The target is dipeptidyl-peptidase 6 from Rhodobacterales.

Target sequence: MSDPRLTPIPALTTRSEPARITVPVADLCRSPGGPRDRQLLFGDSLTQLGPDTGGYTYVQAEKDGYCGHIRTDALGKAQVGTHWVIAPATHIYSDATFKSPEICSLSFGSRVTVTGTTENYAVTPEGFIPLKHLREKTQHFDDPAAVAALFLGTPYLWGGNSRWGIDCSGLVQAALLACGVPCPGDSDQQLILGDVAKPPYRRNDLLFWKGHVALVSDPETLIHANAHTMLTVHEPISEAILRIGKQGDGPVTAHRRLVPDAG

Starting minibinder sequence: MKIKKIIGVLIQIAPLKLVSPNIVKVSITVFIRVADDDDEDKSSLVIVKFEPINITKDEYDKLLELKIKLEDNV

This is the structural model for those sequences.
Amino acid sequence: MSDPRLTPIPALTTRSEPARITVPVADLCRSPGGPRDRQLLFGDSLTQLGPDTGGYTYVQAEKDGYCGHIRTDALGKAQVGTHWVIAPATHIYSDATFKSPEICSLSFGSRVTVTGTTENYAVTPEGFIPLKHLREKTQHFDDPAAVAALFLGTPYLWGGNSRWGIDCSGLVQAALLACGVPCPGDSDQQLILGDVAKPPYRRNDLLFWKGHVALVSDPETLIHANAHTMLTVHEPISEAILRIGKQGDGPVTAHRRLVPDAG
Amino acid sequence: MKIKKIIGVLIQIAPLKLVSPNIVKVSITVFIRVADDDDEDKSSLVIVKFEPINITKDEYDKLLELKIKLEDNV
Repeated sequence: MSDPRLTPIPALTTRSEPARITVPVADLCRSPGGPRDRQLLFGDSLTQLGPDTGGYTYVQAEKDGYCGHIRTDALGKAQVGTHWVIAPATHIYSDATFKSPEICSLSFGSRVTVTGTTENYAVTPEGFIPLKHLREKTQHFDDPAAVAALFLGTPYLWGGNSRWGIDCSGLVQAALLACGVPCPGDSDQQLILGDVAKPPYRRNDLLFWKGHVALVSDPETLIHANAHTMLTVHEPISEAILRIGKQGDGPVTAHRRLVPDAG
Repeated sequence: MKIKKIIGVLIQIAPLKLVSPNIVKVSITVFIRVADDDDEDKSSLVIVKFEPINITKDEYDKLLELKIKLEDNV
């Protein structure tokens, strides 16, 4: 049975034209104007699969293969990114000075094309971004939990992928993609990840429940974006397991280890 | 010596661009869950990422059909 989240629907696929996201955050919806399934960030590459229909275009994201409908006015000409935003958020400035008006804000994980530098700013076609907030696309983080921690305090948002709103699986994806690890978008798809593991817990383990995923930050603590607090928080693992069980969402259904044993 | 089994597959096929009216450049990444012989509870992940390839639109459509069959039959 095909999964329309990850397999293009043939009846909707009449073209194959690259594009990129040109707004800070864009919803990826299951139908034109319909419910949000995921979000894409500024500079994310995608393929336009269908024509503009009612202001929406059917697309497939390059980062994880996710399919859906996106506002056509969020799309721009395809462009290869050279750098990532590696601060929790940054600004595009109108000039190479912190006193100039900002044009917009970009989330961690946004992709930009640096065409030149000043002493403290990257030059991009859209404006000026503090150099310290960017990293070259080939230089990955090595610790998913450290990346996830950059999102502490970020509000929970169903289908969210940004500093302004993120969900449980979006947090895991942000962390793994920043470490150069391919990662599907949704928690049920993320069950493919890692080696099967069991306690004791280790940093960068994944814990799964029905409809939820969390990242272990140390042997007693996890980090997750969750609908109980509506925030991204650290939580004691034992307390999370008890609470989720009491709420009727069942036990941990899978425990995965992302980092191979030190050899 | 133990034979490995594939017990889960997720195939990402992304059409990157049209090279010509009938040729599309695609990227393919395969997530493979591998188990030792007779113990599926001890499985691990292997990720294979292929260099992008140019294929016809017909080949792309067939590749999507095969992706579905492969994912469904593991």

All structures and binding effects described here are computed rather than measured, and they may be mistaken.

The first mutant combines L10->F and T29->F in the binder, and its predicted binding is greatly reduced. In the starting design, L10 on strand 1 rests against target P184 and I192, while T29 on strand 3 lies on target P182. With both phenylalanines, the binder cannot be placed reliably on the target. The rings may crowd this nonpolar patch, though the pair does not show which is responsible. The starting design remains the reference, the best design so far, on which the next mutant is built.

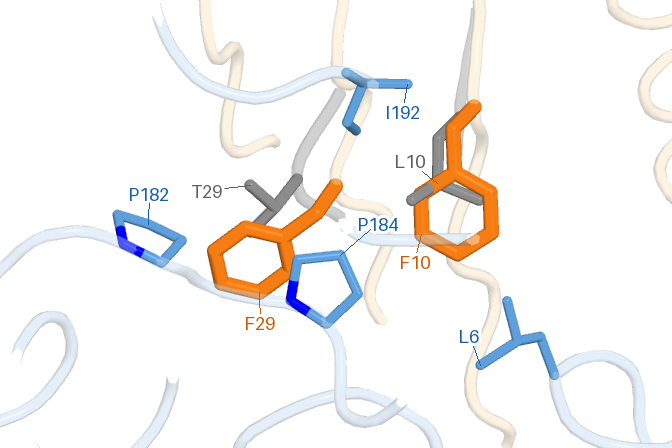
Binder L10->F and T29->F, with old side chains in gray, new ones in orange, and target L6, P182, P184 and I192 in blue. Here and below, any dashes link polar atoms that lie close in one sampled model; the description keeps to bonds found in a majority of the models.

K17->G, on binder strand 2, is computed to be favorable. The lysine leans on target P18, whereas the glycine only grazes target S16 and P18. No added contact accounts for the gain. Removing a long, charged side chain may let the strand settle more easily against the target. This mutant becomes the reference.

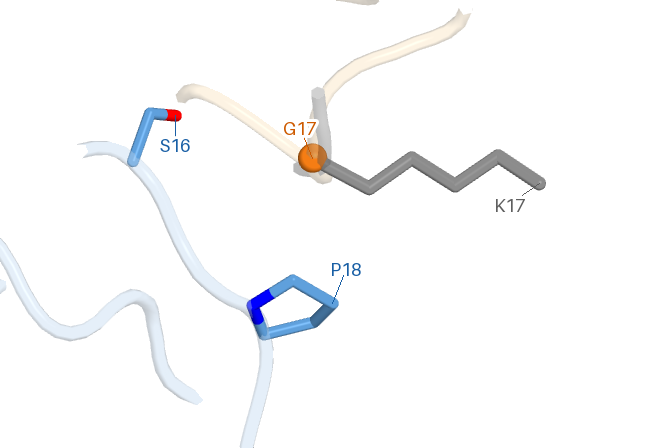
Binder K17->G beside target S16 and P18.

In a binder loop, S43->I is predicted to be severely damaging. The serine makes a backbone-to-backbone hydrogen bond with target V196, and the mutant has no dependable bound arrangement. Although isoleucine has the same backbone groups, its branched side chain may disfavor the loop shape that presents them. S43 stays.

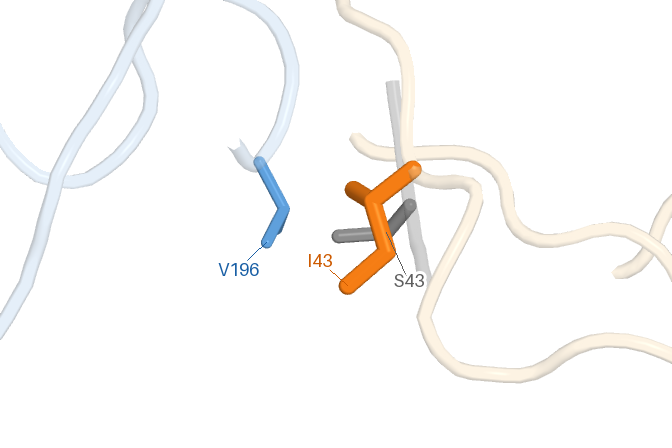
Binder S43->I with target V196.

Made alone, L10->F sharply reduces predicted binding. The binder's leucine fits against target P184 and I192, and replacing it is enough to leave the complex uncertain. This substitution could therefore explain the first mutant's result by itself. Both side chains are hydrophobic, so size or shape is the likely difficulty, and leucine is kept.

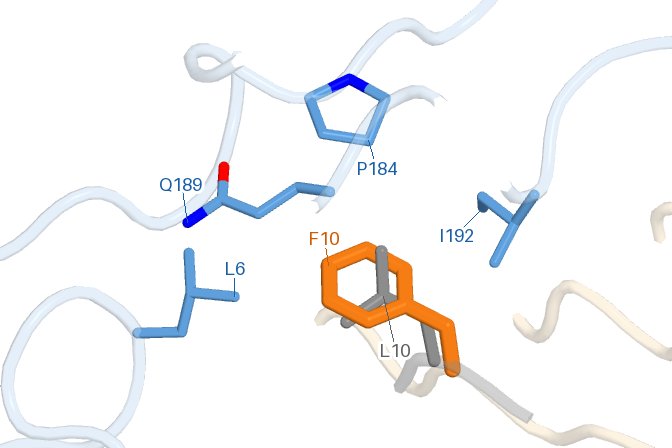
Binder L10->F among target L6, P184, Q189 and I192.

The binder loop substitution P15->Y is computed to be highly unfavorable. Proline sits against target T47 and hydrogen-bonds to it through the backbone, but the tyrosine mutant finds no convincing position on the target. The cause could be the large aromatic ring, the loss of proline's restraint on the loop, or both. The reference is unchanged.

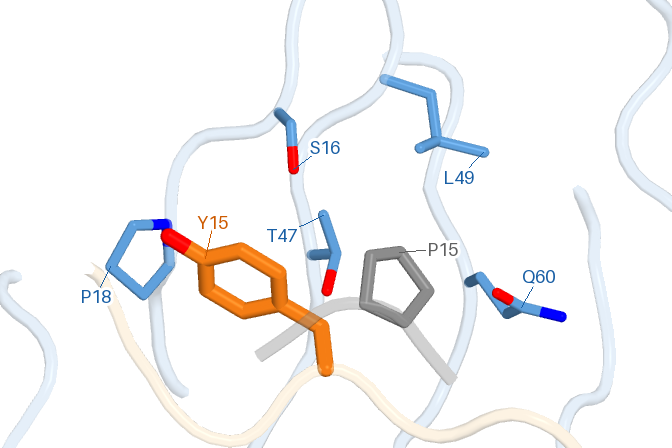
Binder P15->Y near target S16, P18, T47, L49 and Q60.

Pairing P15->R with K67->H also brings a large drop in predicted binding. In the reference, binder P15 meets target T47, and K67 on the binder's helix lies against target T7. The mutant's placement is too uncertain to show what replaces those contacts. Since two separate sites change together, neither can be blamed alone, and neither substitution is retained.

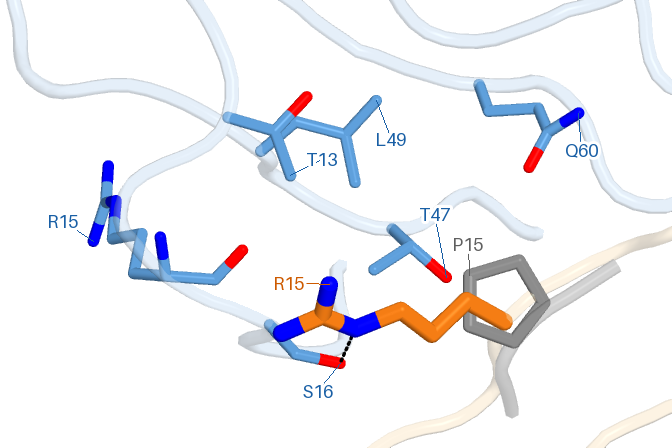
Binder P15->R with the target's T13, R15, S16, T47, L49 and Q60.

S43->D is predicted to be very damaging. The backbone link between binder S43 and target V196 can no longer be assessed, because no trustworthy complex emerges. A hydrophobic and an acidic replacement now fare similarly, which suggests that the loop depends on serine's small size or conformational preferences. Serine remains in place.

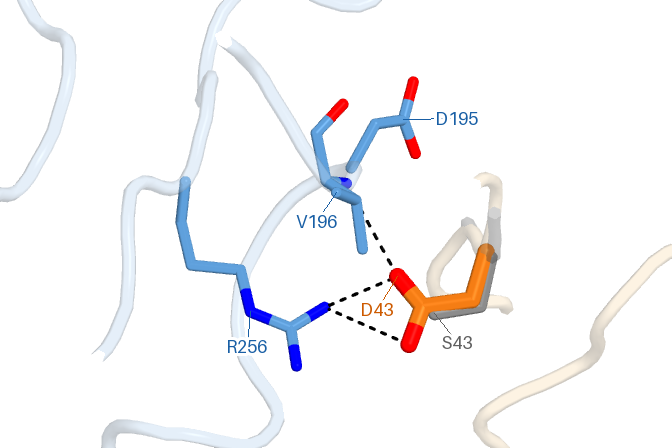
Binder S43->D alongside target D195, V196 and R256.

With P15->I and L16->F together, predicted binding falls steeply. These binder residues span the entry to strand 2, where P15 contacts target T47 and L16 rests on target E62. The mutant has no well-defined docking, so its contacts cannot separate the effect of losing proline from that of adding a ring next door. The pair is set aside.

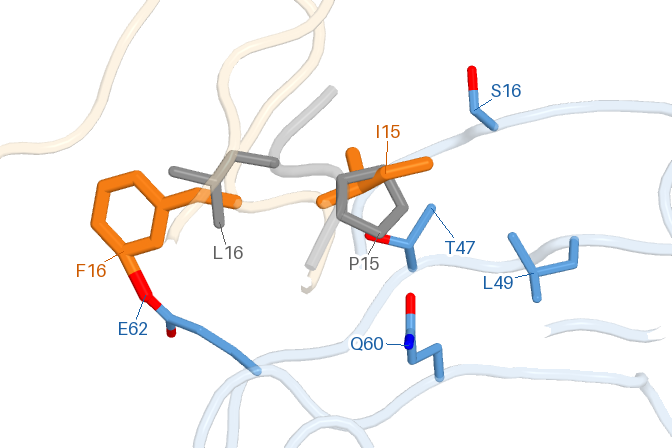
Binder P15->I and L16->F near target S16, T47, L49, Q60 and E62.

I13->Q, in the binder loop after strand 1, is computed to be strongly unfavorable. Isoleucine contributes a hydrogen bond from its backbone to target Q60, and with glutamine the binding mode is unresolved. A backbone contact does not explain a side-chain preference, but the hydrophobic isoleucine may help hold the loop in shape. The reference keeps I13.

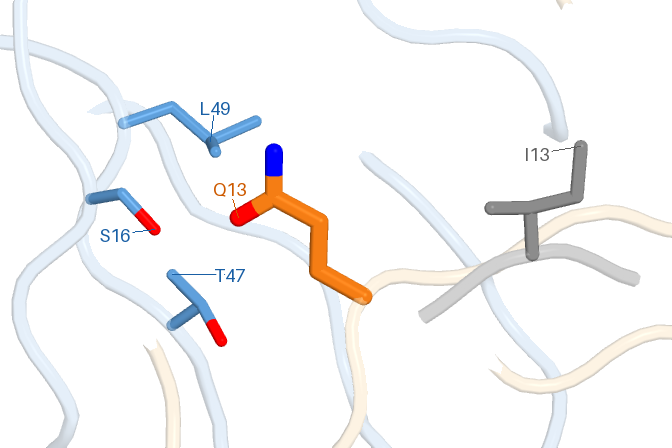
Binder I13->Q, laid onto the reference's pose, with target S16, T47 and L49.

On its own, T29->F reduces predicted binding, though less drastically than L10->F. The phenylalanine lies on target P182 just as the threonine does, so the extra bulk finds no new partner. Elsewhere, binder L18 gains a backbone-to-backbone hydrogen bond with target S16, while binder L64 loses contact with target P8. The ring may shift how the binder sits, at a net cost. T29 is retained.

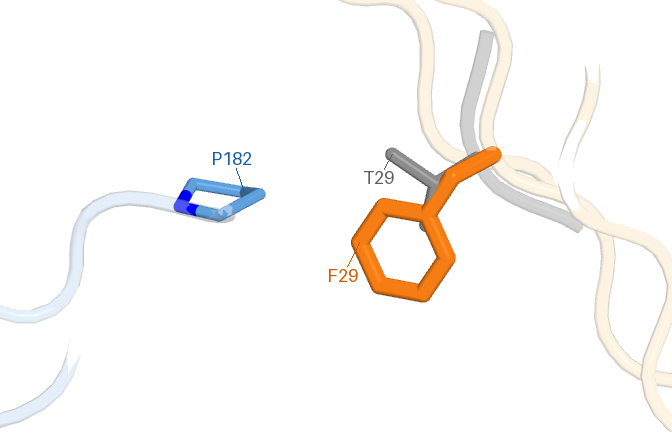
Binder T29->F against target P182.

On the binder's helix, K67->L is predicted to be highly damaging. Lysine lies against target T7, whereas the leucine mutant cannot be docked with any certainty. That modest contact hardly explains so large an effect, although a branched, nonpolar residue may be a poor substitute for a flexible, charged one at the helix surface. K67 stays.

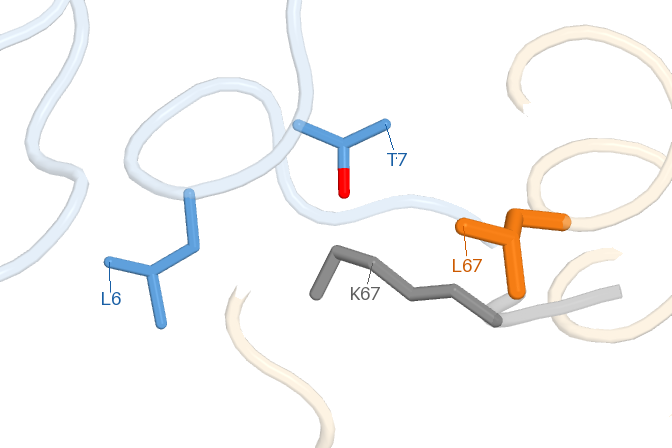
Binder K67->L, superimposed on the reference's pose, with target L6 and T7.

The combination of P15->I and D41->E is predicted to be strongly advantageous. Binder I15 keeps the packing and backbone hydrogen bond with target T47, adds a hydrogen bond from its backbone to target Q60, and reaches target L49, a suitable partner for an aliphatic side chain. Binder loop residue 41 only brushes target V196, whether aspartate or glutamate. Binder L18 gains the backbone bond to target S16 and binder L64 leaves target P8, but the same exchange accompanies T29->F, so it is unlikely to be the whole explanation.

The contacts point toward I15, which would implicate L16->F in the earlier pair. Isoleucine is never tested alone, however, and E41 may contribute. Both substitutions enter the reference, joining G17.

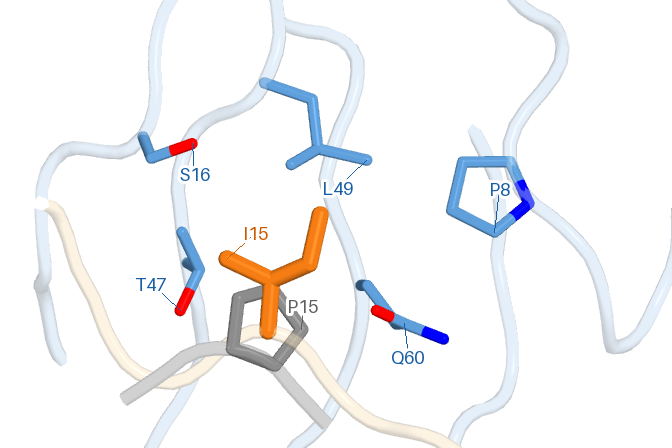
Binder P15->I with target P8, S16, T47, L49 and Q60.

When A14->P is combined with L45->A, predicted binding is improved. In the binder loop, A14 only skims target Q60, A61, E62 and G65, while proline sits firmly against Q60, E62 and G65 and may also stiffen the turn. On binder strand 4, A45 gives up leucine's contact with target I192 but still meets target L193 and G194 and keeps its backbone hydrogen bond to target D195. Binder L10 gains contact with target Q189, and binder I13 loses its bond to target Q60. Closer loop packing is a plausible cause, but the two effects are not separated. Both substitutions are carried forward.

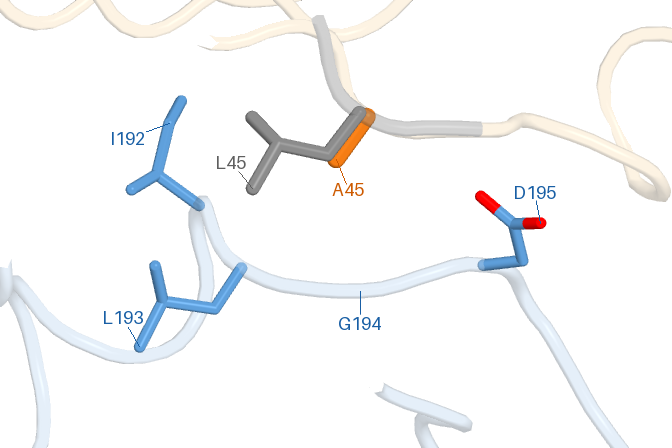
Binder L45->A beside target I192, L193, G194 and D195.

G17->E together with R33->W is computed to be very unfavorable. Binder R33, on strand 3, hydrogen-bonds to the backbone of target I192, L193 and G194, and lies against target I192 and R256 despite the latter's like charge. Binder G17 lightly touches target S16, P18 and T47. No reliable complex is found for the mutant. Tryptophan could not reproduce arginine's spread of hydrogen bond donors, and glutamate restores bulk where removing it appears helpful, so either could be responsible. Neither is kept.

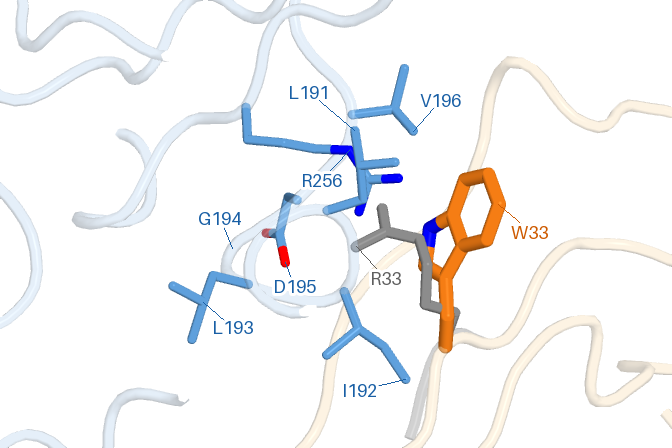
Binder R33->W with target L191, I192, L193, G194, D195, V196 and R256.

D72->N, near the end of the binder's helix, leaves predicted binding essentially unchanged. Both residues hydrogen-bond to the backbone of target M1, suggesting that this contact does not need a negative charge. The reference retains D72.

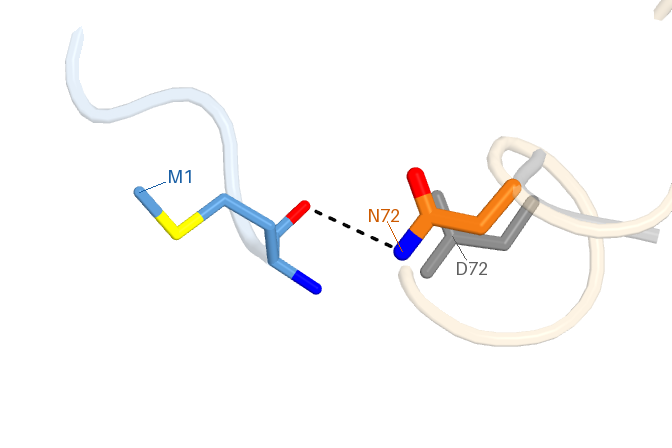
Binder D72->N next to target M1.

I68->E, on the same helix, is predicted to be tolerated, with no clear gain. Isoleucine rests on target S2, while glutamate contacts both target M1 and S2 and hydrogen-bonds to their backbone. Bonds to a chain terminus that is probably flexible and exposed may do little more than replace bonds to water. I68 remains in the reference.

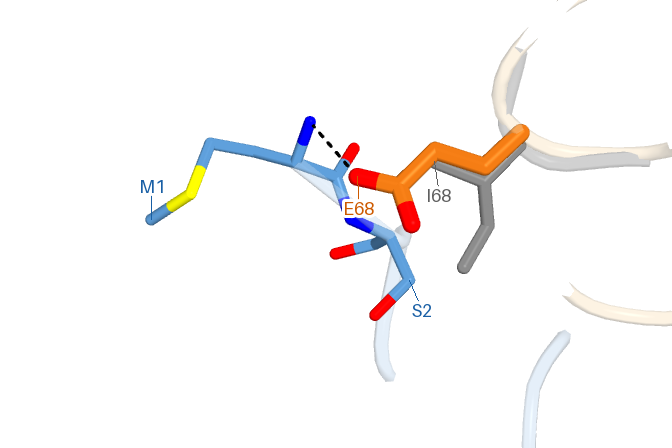
Binder I68->E with target M1 and S2.

V24->L, on binder strand 3, is computed to be about neutral. Either side chain makes only glancing contact with target S16, so the slightly larger residue seems to add nothing at this edge of the interface. Valine is kept.

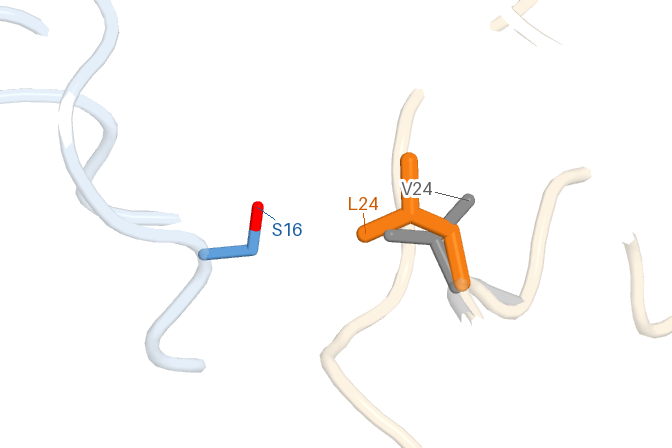
Binder V24->L near target S16.

The best design overall is the reference carrying A14->P, P15->I, K17->G, D41->E and L45->A. Its predicted binding is greatly improved over the start, and its interface is modelled with confidence.

Final sequence: MKIKKIIGVLIQIPILGLVSPNIVKVSITVFIRVADDDDEEKSSAVIVKFEPINITKDEYDKLLELKIKLEDNV

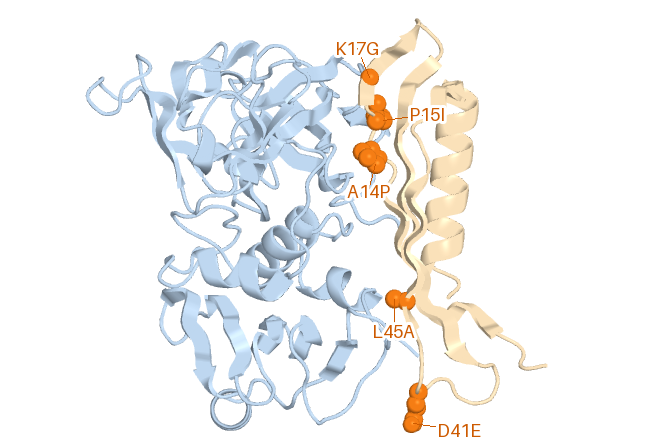
The whole final complex, with the target in pale blue, the binder in pale orange, and side chains that differ from the start as orange spheres.

The predictions favor a binder whose strands cover the target's nonpolar patch at P182, P184, I192 and L193 without overfilling it. Binder L10, T29, F31, A45 and I47 provide that cover, with leucine at 10 and threonine at 29 preferred to phenylalanine, and alanine sufficient at 45 in the company of P14. Beside the patch, the target backbone from I192 to V196 offers hydrogen bonding partners, suited to arginine at binder position 33 and a small serine at 43. The roles of binder F31 and I47, and of the bond from binder Q12 to target D64, rest on modelled contacts alone.

Around target S16, T47 and Q60, the predictions favor a close-fitting binder loop and strand, with hydrophobic I13, proline at 14, aliphatic I15 and L16, glycine at 17 and backbone pairing through L18. The support for P14, I15 and L16 comes from paired substitutions. They also favor keeping binder K67, although it makes no clear target contact in the final model, while the changes tried at 24, 68 and 72 matter little. The clearest things to avoid in the binder are aromatic rings at 10, 15 and 29, glutamine at 13, isoleucine or aspartate at 43, and leucine at 67. Rings at 16 and 33 are suspect too, though each is seen only alongside another substitution.